# Designing a two-helix grip on a putative adenylylsulphate kinase

The chemical problem here is a mixed surface. The target, a putative adenylylsulphate kinase from unclassified Hyphomicrobium, offers oily and aromatic side chains on two helices and a strand, but charged and polar groups sit among them, and stretches of backbone can still accept or offer hydrogen bonds. A binder has to cover the greasy parts without ignoring the polar ones. No binding was measured for any design here; the structures and all the effects described are computed predictions.

Target sequence: MRKILIIGPPGSGKSTLARTLASKLPAVTFEGNEFAASAQLTCPIEIARHLGWVADQVAKSGQFVIANLCCETEDIRDAFQAHRSAYIIWVDRLKTASVSRFDRPPIFNIRVTMPGTPEQWASRIAIAIRRSVGAETRLCV

Starting binder, an 81-residue minibinder: SNMAKALKNQLKKARKLEKEVEEAEASSKASKKEVKRLKDQLFMVLTGFQYLMKKYKDDPSFNPLFEEFKKIKKSTKHFFQ

Modelled complex:
């Protein structure tokens, strides 16, 4: 799976993790807020639907694609995944996350917590993603 | 490079969608819903490429791909007015 979604409330460190992970895969990155501004989109469902589809088109060329987007609710995450599932990284590093309207995701691949640096987490995640892709290849033989 | 391959594939997709929109608009058989769907997809490819072009604007190795994109954007502008 080459489409990667990094979710979490504002200020949780999604962008830092996205950049660090992209250098290790490597990957094409989409900053969700900058993408939404560029596309002149304001509705969270439409932003996610649009970005998810664009990410799928880029990933078809064999590239890893990382999008970071808050995705406060599961229906936003579902919109991002409307055509293809994503590898979901949940950044759960804010002690006062109850201030945001961020719903806990019922489905995710990796939860990033307070212990560890972005570099340490990016290294762990890159290994996990490569193993996941390698397992998919072996199953198709 | 992997980035160059991704940009080339997005340009190919944009050209294919441009042709599909032109054909659908010229056809009496194409529904308004199908034309809108194709234009939506074309818009999404163009906005995705625009984002990447802005992000990688300082790498001159991509300039031929960016010039091709600018031509496509100009030739498809009327679909979105």
């Amino acid at each position: 799976m080459r489409k990667i979604l990094i979710i979490g409330p504002p200020g949780s460190g999604k962008s830092t993790l996205a950049r660090t992970l992209a250098s290790k895969l490597p990957a094409v990155t989409f900053e969700g807020n900058e993408f939404a501004a560029s596309a002149q989109l304001t509705c969270p469902i439409e932003i996610a639907r649009h970005l998810g589809w664009v990410a799928d088109q880029v990933a078809k060329s064999g590239q890893f694609v990382i999008a970071n987007l808050c995705c406060e609710t599961e229906d936003i995450r579902d919109a991002f995944q409307a055509h293809r599932s994503a590898y979901i990284i949940w950044v759960d590093r804010l002690k006062t996350a109850s201030v945001s309207r961020f719903d806990r995701p019922p489905i995710f691949n990796i939860r990033v917590t307070m212990p560890g640096t972005p570099e340490q987490w990016a290294s762990r995640i890159a290994i996990a993603i490569r193993r996941s892709v390698g397992a998919e290849t072996r199953l198709c033989v | 490079s992997n980035m160059a391959k991704a940009l080339k594939n997005q340009l190919k997709k944009a050209r294919k969608l441009e042709k599909e929109v032109e054909e659908a608009e010229a056809s009496s058989k194409a529904s308004k819903k199908e034309v809108k769907r194709l234009k939506d997809q074309l818009f999404m490819v163009l906005t995705g490429f625009q984002y990447l072009m802005k992000k990688y604007k300082d790498d001159p190795s991509f300039n031929p791909l960016f010039e091709e994109f600018k031509k496509i954007k100009k030739s498809t502008k009327h679909f979105f007015q």

On the target, Val28, Phe30, Phe35, Trp53 and Val58 supply much of the nonpolar surface, with Glu34, Arg49, Gln57, Lys60 and Gln63 around them. Two binder helices cover this site. In the start, helix 1 ran along Trp53, Gln57, Val58, Ser61 and Gln63, while helix 2 covered Phe30, Glu34, Phe35, Ala39, Arg49, His50 and Trp53. Each design below was compared with the current lead, which at first was the start.

## Asp40→Glu

Asp40, on binder helix 2, formed a salt bridge with the target's Arg49. Should Asp40→Glu be adopted, the target is predicted to be held equally tightly. The lead did not change. Glu40 kept the salt bridge, though it also sat near the target's Glu46, a like charge. Keeping the negative charge opposite Arg49 probably explains the small effect.

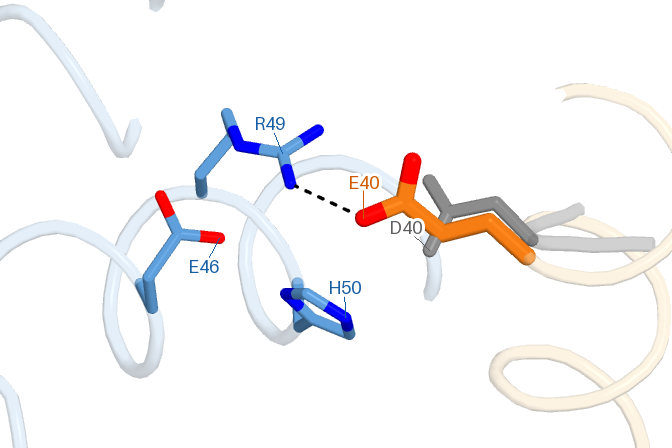
Asp40→Glu near the target's Glu46, Arg49 and His50, with the old side chain in gray, the new one in orange and the target's residues in blue. Throughout, dashed lines are the polar contacts of just the one model drawn; the text goes by what most predictions agree on, which may be fewer bonds.

## Lys5→Arg, Leu52→Val and Lys55→Glu

Lys5 on helix 1 only brushed the target's Ser61 and Gln63. On helix 2, Leu52 packed against Phe30 and Lys55 hydrogen-bonded to Thr29. Entry for the variant carrying all three substitutions. Predicted verdict: severely impaired binder. The lead stayed as it was. The model no longer settled on a reliable binding arrangement, so there are no new contacts to read. Val52 is smaller and Glu55 reverses a charge; either could have hurt, but the design does not separate them.

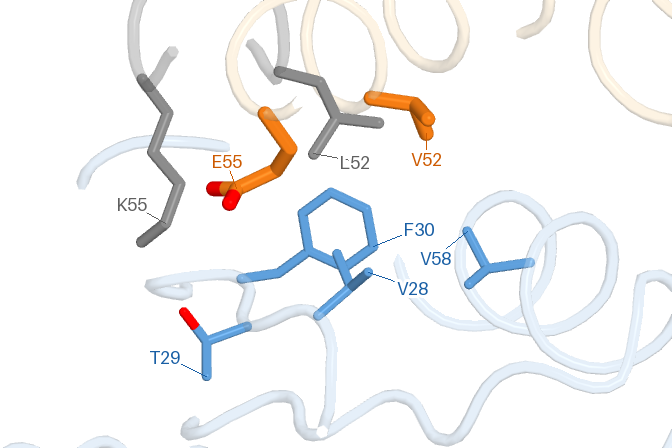
Leu52→Val and Lys55→Glu near the target's Val28, Thr29, Phe30 and Val58.

## Gln41→Ser and Leu52→Tyr

Both positions are on helix 2: Gln41 lay against the target's Trp53, and Leu52 against Phe30. Once Gln41→Ser and Leu52→Tyr are introduced, the interaction between binder and target is predicted to weaken drastically. The lead was kept. Again no trustworthy interface emerged. Ser41 is shorter and Tyr52 is bulkier and more polar, so a poorer fit at either place is plausible.

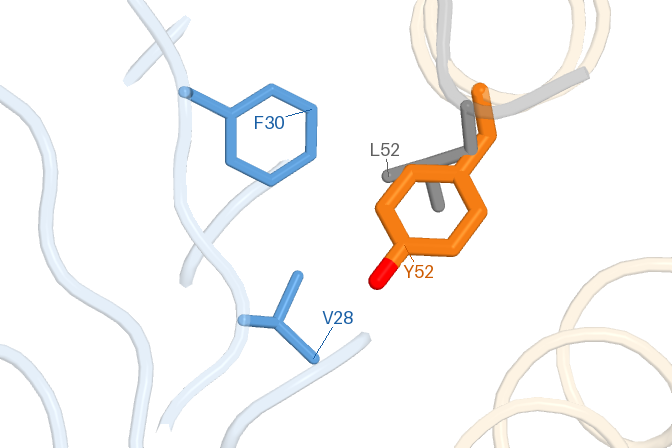
Leu52→Tyr near the target's Val28 and Phe30.

## Asp40→Glu and Lys55→Arg

Asp40 still paired with the target's Arg49, and Lys55 with Thr29. Think of Asp40→Glu plus Lys55→Arg as a neutral edit for predicted binding. Neither substitution was carried forward. Glu40 held the salt bridge, again close to Glu46, and Arg55 held the hydrogen bond to Thr29. Both substitutions preserved charge, which likely accounts for the result.

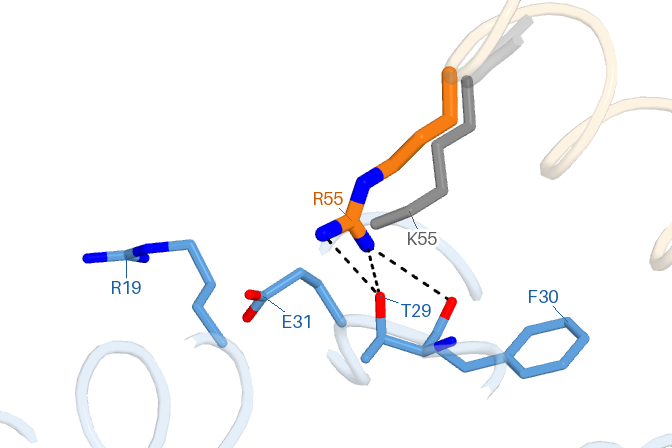
Lys55→Arg near the target's Arg19, Thr29, Phe30 and Glu31.

## Asn2→Glu, Lys5→Arg and Ala6→Lys

These three sit near the start of helix 1. Asn2 packed on the target's Gln63, Lys5 brushed Ser61 and Gln63, and Ala6 came lightly against Val58, Ser61 and Gln63. It seems that the three substitutions, when placed in the current lead, are inconsequential for predicted binding. The lead remained unchanged. Glu2 and Arg5 made no lasting contact, while Lys6 packed on Gly62 and Gln63 and hydrogen-bonded to the backbone of Gly62. Elsewhere, Met3 gained Gln63, Leu7 gained Val58 and Tyr56 gained Val28, but Asn9 let go of Ser61. Gains and losses may simply have balanced.

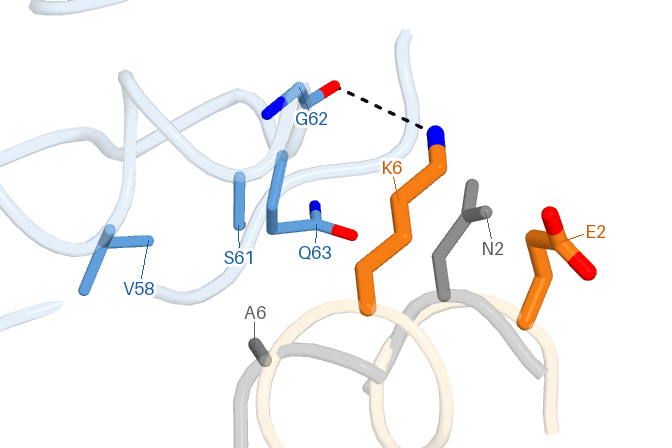
Ala6→Lys and Asn2→Glu near the target's Val58, Ser61, Gly62 and Gln63.

## Asn9→Thr and Gly48→Phe

Asn9 on helix 1 packed on the target's Ser61. Gly48 on helix 2 lay close to Phe30, Phe35 and Val54 with little real contact. Predicted affinity class for Asn9→Thr with Gly48→Phe: severely compromised. The lead held its place. The model gave no dependable interface. A large ring where there had been no side chain may have been too bulky, though Thr9 cannot be cleared of blame.

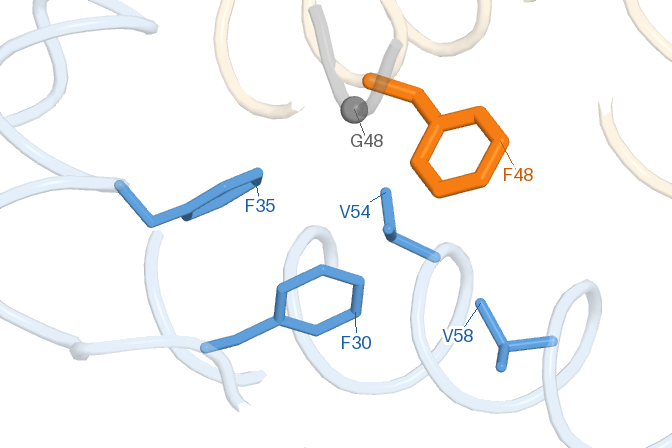
Gly48→Phe near the target's Phe30, Phe35, Val54 and Val58.

## Ala6→Leu, Asn9→His and Asp40→Gln

Ala6 touched the target's Val58, Ser61 and Gln63 only lightly, Asn9 packed on Ser61, and Asp40 held its salt bridge with Arg49. Should these three substitutions be adopted together, the target is predicted to be held about as tightly as before. The lead was retained. Leu6 packed on Val58, but His9 and Gln40 made no steady contact, and Gln10 lost Val58. The added nonpolar contact may have offset the missing charge pair.

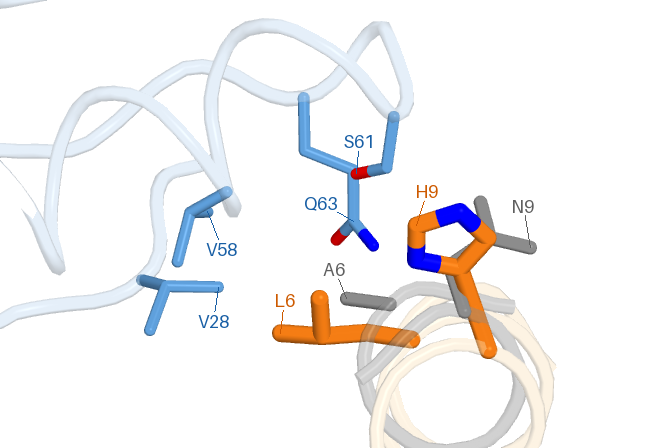
Ala6→Leu and Asn9→His near the target's Val28, Val58, Ser61 and Gln63.

## Asn9→Gln and Lys32→Pro

Asn9 packed on the target's Ser61, while Lys32 on helix 2 had no steady contact with the target. Entry for the Asn9→Gln, Lys32→Pro variant of this binder. Predicted verdict: improved binder. Both substitutions were carried forward in the new current lead. Gln9 still packed on Ser61 and added a hydrogen bond to its backbone; Pro32 remained clear of the target. The longer amide side chain probably helped, but a contribution from Pro32 through the binder's own shape cannot be excluded.

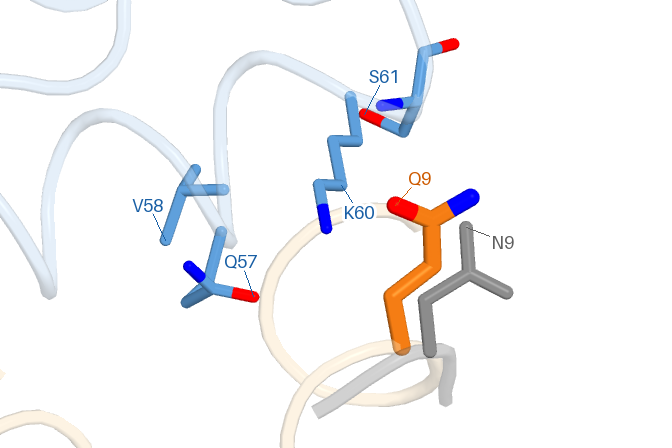
Asn9→Gln near the target's Gln57, Val58, Lys60 and Ser61.

## Lys13→Met and Tyr51→Phe

Lys13 on helix 1 packed on the target's Trp53. Tyr51 on helix 2 packed on Phe30, Glu34 and Phe35 and hydrogen-bonded to the backbone of Glu31. Once Lys13→Met and Tyr51→Phe are introduced, the interaction is predicted to strengthen. Both entered the current lead. Met13 stayed on Trp53, and Phe51 kept its packing but lost the hydrogen bond. The binder also shifted: Met3 gained Val58, and Gln10 gained Trp53 and a hydrogen bond to Gln57 while losing Val58. Gln9 lost Ser61, and Gln41 lost Trp53. An uncharged side chain beside Trp53 may suit it better, but the pair was not separated.

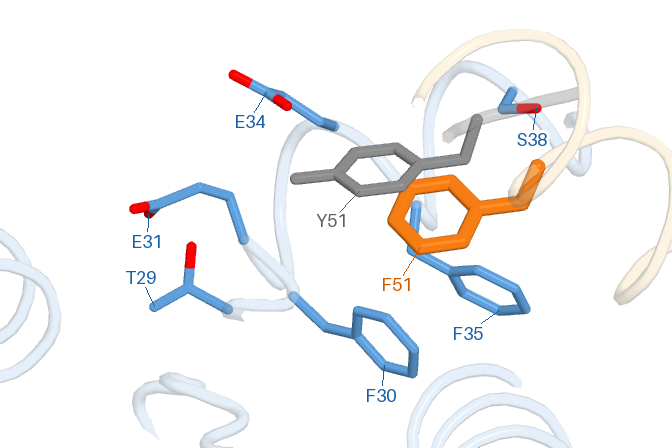
Tyr51→Phe near the target's Thr29, Phe30, Glu31, Glu34, Phe35 and Ser38.

## Asn2→His

In the shifted arrangement, Asn2 only grazed the target's Ser61. Think of Asn2→His as a major downgrade to predicted binding in this lead. It was not carried forward. His2 grazed Ser61 in the same way, while Gln10 lost Trp53 and Lys55 lost Phe30. Those losses point in the right direction but hardly explain so large an effect.

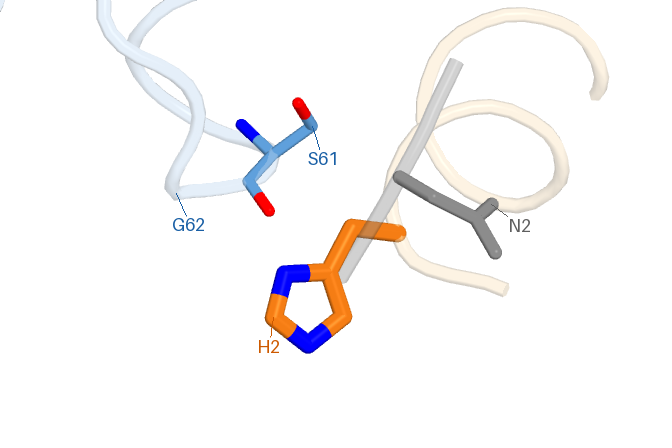
Asn2→His near the target's Ser61 and Gly62.

## Phe51→Tyr

Phe51 packed on the target's Phe30, Glu34 and Phe35. It seems that Phe51→Tyr, when placed in the current lead, is strongly unfavorable to predicted binding. Phe51 therefore stayed. Tyr51 kept the packing and regained the hydrogen bond to Glu31's backbone. Asn2 gained Gln63 and Gln41 gained Trp53, whereas Met3 lost Val58. Gln10 exchanged its contacts with Trp53 and the Gln57 side chain for a hydrogen bond to the Gln57 backbone. The contacts do not explain the size of this drop.

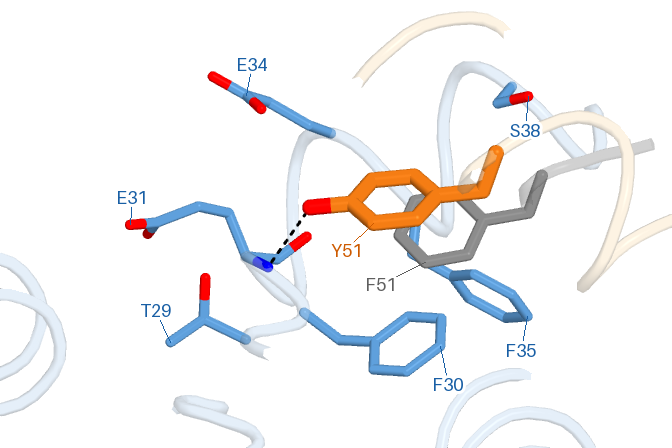
Phe51→Tyr near the target's Thr29, Phe30, Glu31, Glu34, Phe35 and Ser38.

## Asn2→His, Gln10→Met and Phe51→Tyr

Here Asn2 grazed the target's Ser61, Gln10 packed on Trp53 and Gln57 with a hydrogen bond to Gln57, and Phe51 packed on Phe30, Glu34 and Phe35. Predicted affinity class for the three substitutions together: improved. All three joined the current lead. The binder shifted again. His2 packed on Pro26, Ala27 and Gln63, Met10 on Val58, and Tyr51 regained its hydrogen bond to Glu31's backbone. Lys5 gained Gln63, and Gln9 gained Lys60 and Ser61; Met3 lost Val58, and Leu52 lost Val54 and Val58. Nonpolar Met10 suits Val58, but the benefit is best assigned to the combination, since His2 and Tyr51 each fared badly alone in the previous lead.

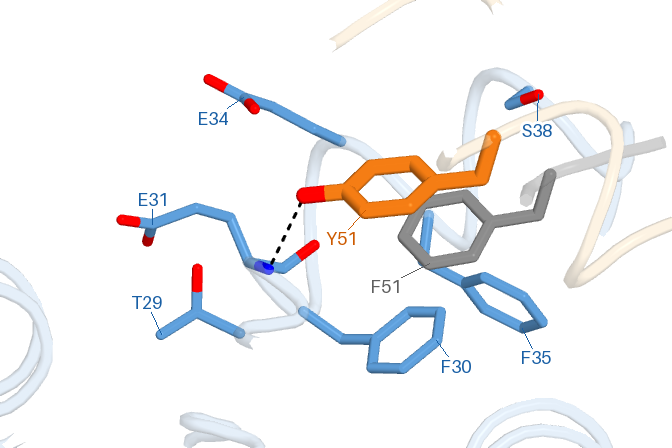
Phe51→Tyr, in the triple substitution, near the target's Thr29, Phe30, Glu31, Glu34, Phe35 and Ser38.

## Gln41→Leu and Gly48→Trp

Gln41 packed on the target's Trp53, and Gly48 sat lightly near Phe30, Phe35 and Val54. Should Gln41→Leu and Gly48→Trp be adopted, the target is predicted to be held far more weakly. The lead was unaffected. Trp48 did pack on Phe30, Glu34 and Phe35, but Leu41 merely grazed His50. His2 lost Ala27 and Gln63. Ala6 gained Val28, and Gln9 traded Lys60 for Val58 and a hydrogen bond to Gln57's backbone. The bulk of Trp48 may have disturbed contacts elsewhere, though Leu41 could share the blame.

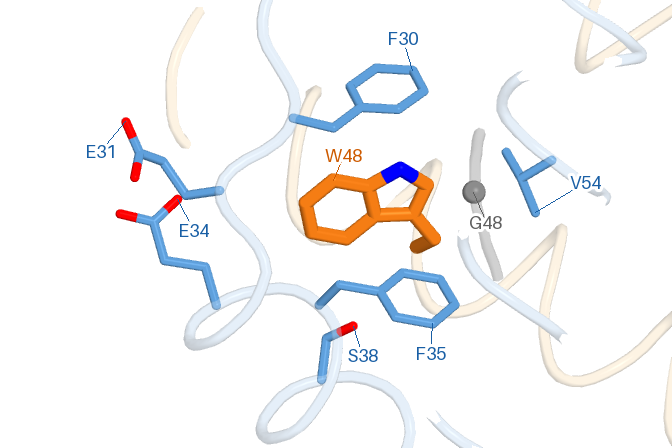
Gly48→Trp near the target's Phe30, Glu31, Glu34, Phe35, Ser38 and Val54.

## Thr47→Leu

Thr47 on helix 2 packed on the target's Phe35 and Ala39. Entry for the Thr47→Leu variant of this binder. Predicted verdict: improved binder. Leu47 became part of the current lead. It kept Ala39 but not Phe35, and Phe43 lost His50. A larger nonpolar side chain may suit Ala39, yet the contacts alone do not show why the prediction improved.

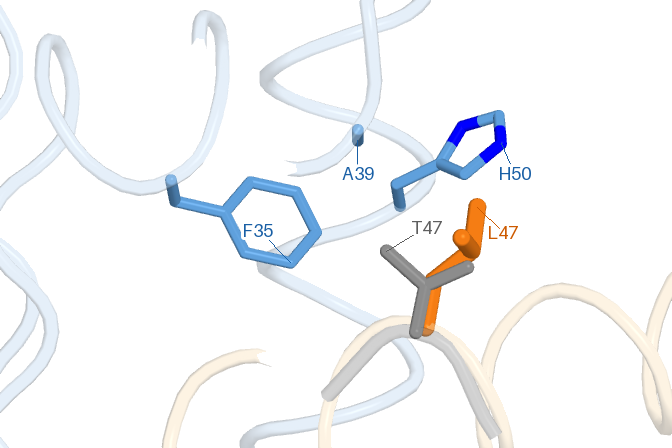
Thr47→Leu near the target's Phe35, Ala39 and His50.

## Met3→Val and Gln9→His

Met3 packed on the target's Val28, and Gln9 on Lys60 and Ser61. Once Met3→Val and Gln9→His are introduced, the interaction is predicted to persist essentially unaltered. The lead was left as it was. Val3 barely reached Val28, while His9 added Gln57 to its contacts. Met10 lost Val58 and Met13 lost Lys60. The wider reach of His9 may have compensated for the shorter Val3.

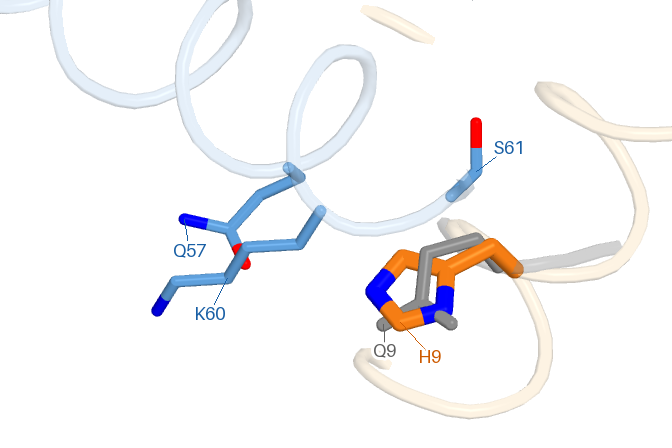
Gln9→His near the target's Gln57, Lys60 and Ser61.

## Gln9→Met and Leu17→Ile

Gln9 packed on the target's Lys60 and Ser61; Leu17, also on helix 1, just reached Trp53. Think of Gln9→Met plus Leu17→Ile as a neutral edit for predicted binding. Neither was carried forward. Met9 and Ile17 kept the same contacts, Leu47 gained Phe35 and Ala6 lost Val58. Similar side-chain size probably explains the small effect.

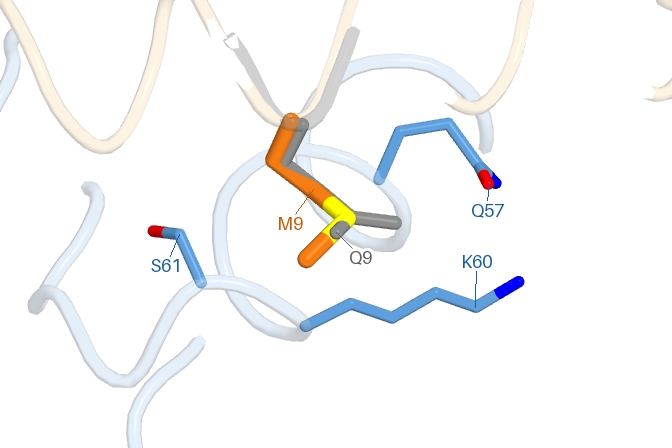
Gln9→Met near the target's Gln57, Lys60 and Ser61.

## Lys16→Glu

Lys16 on helix 1 had no steady contact with the target. It seems that Lys16→Glu, when placed in the current lead, is inconsequential for predicted binding. Lys16 was kept. Glu16 made no steady contact either, so even a reversed charge probably had little to act on.

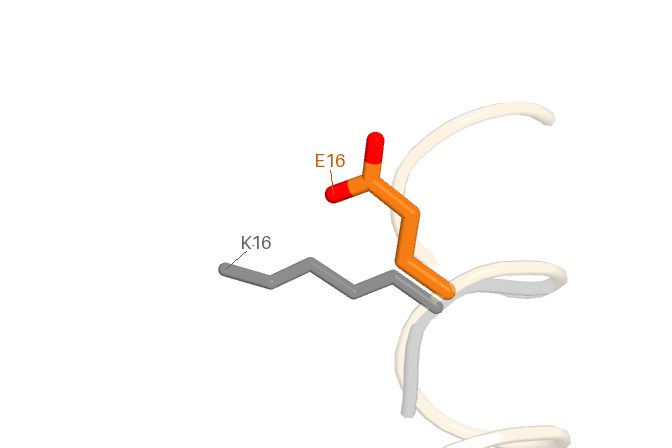
Lys16→Glu, with no target residue close enough to be drawn.

## His2→Asn and Leu47→Thr

His2 packed on the target's Pro26, Ala27, Val28 and Gln63, and Leu47 on Ala39. Predicted affinity class for His2→Asn with Leu47→Thr: severely compromised. The lead kept both His2 and Leu47. Asn2 held only Gln63, while Thr47 stayed on Ala39. Phe43 gained His50 and Val45 gained Trp53, but Ala6 lost Val58, Met13 lost Lys60, and Gln41's backbone lost its hydrogen bond to Trp53. The smaller Asn2 probably gave up useful contact, though the two substitutions were not separated.

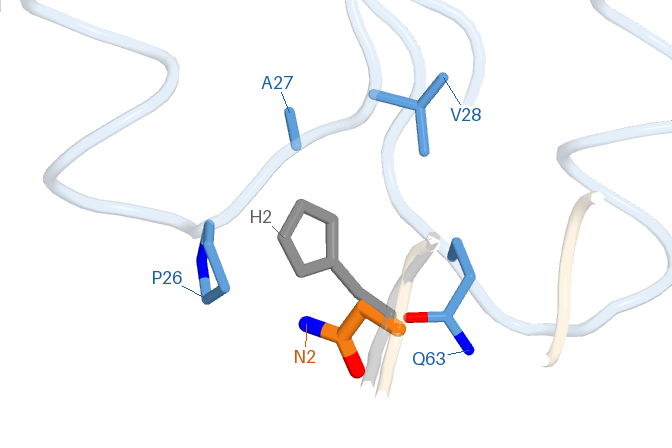
His2→Asn near the target's Pro26, Ala27, Val28 and Gln63.

## The best design

The best design was the lead that Thr47→Leu produced. Relative to the start it carries His2, Gln9, Met10, Met13, Pro32 and Leu47, with Tyr51 restored, and it is predicted to bind far better.

Final binder: SHMAKALKQMLKMARKLEKEVEEAEASSKASPKEVKRLKDQLFMVLLGFQYLMKKYKDDPSFNPLFEEFKKIKKSTKHFFQ

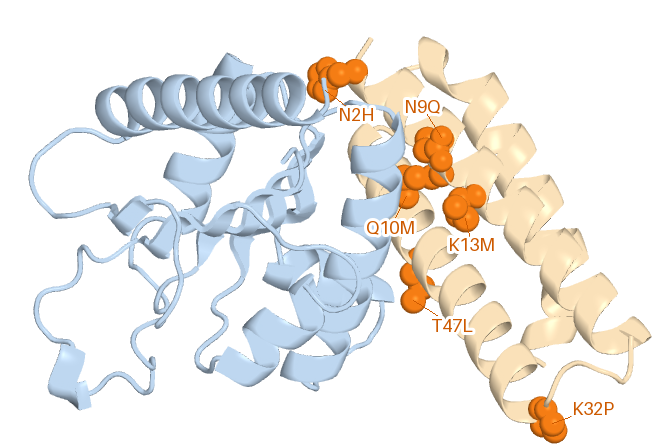
The whole final complex, with the target in pale blue, the binder in pale orange and the side chains that differ from the start as orange spheres.

## What this target wants from a binder

The predictions favor a helix 1 that is mostly nonpolar where it faces the target: Met3 on Val28, Met10 on Val58, and Met13 beside Gln57 and Lys60. Position 9 needs reach more than one exact chemistry. Gln9 served well, and Met or His there was tolerated alongside a second substitution. His2 suits the edge formed by Pro26, Ala27, Val28 and Gln63, but only in the right setting, since it looked harmful before Met10 and Tyr51 arrived with it.

On helix 2, the predictions favor an aromatic side chain at position 51, over Phe30, Glu34 and Phe35. Whether Tyr or Phe is better depended on the rest of the binder. Leu47 was preferred to Thr when tested alone. A negative charge at position 40 pairs with Arg49, although Gln was tolerated in one combination, and a positively charged residue at position 55 keeps the hydrogen bond to Thr29.

Leu52, Gln41 and Gly48 are best left alone. Every design that changed them was predicted to be much worse, though always with other substitutions present, so the warning is strong but not proven for each position. Bulky aromatics at position 48 deserve particular caution. Positions facing away from the target, such as 16, offer little to gain. Above all, substitutions here should be judged in the lead that will carry them, because their predicted effects changed with their neighbors.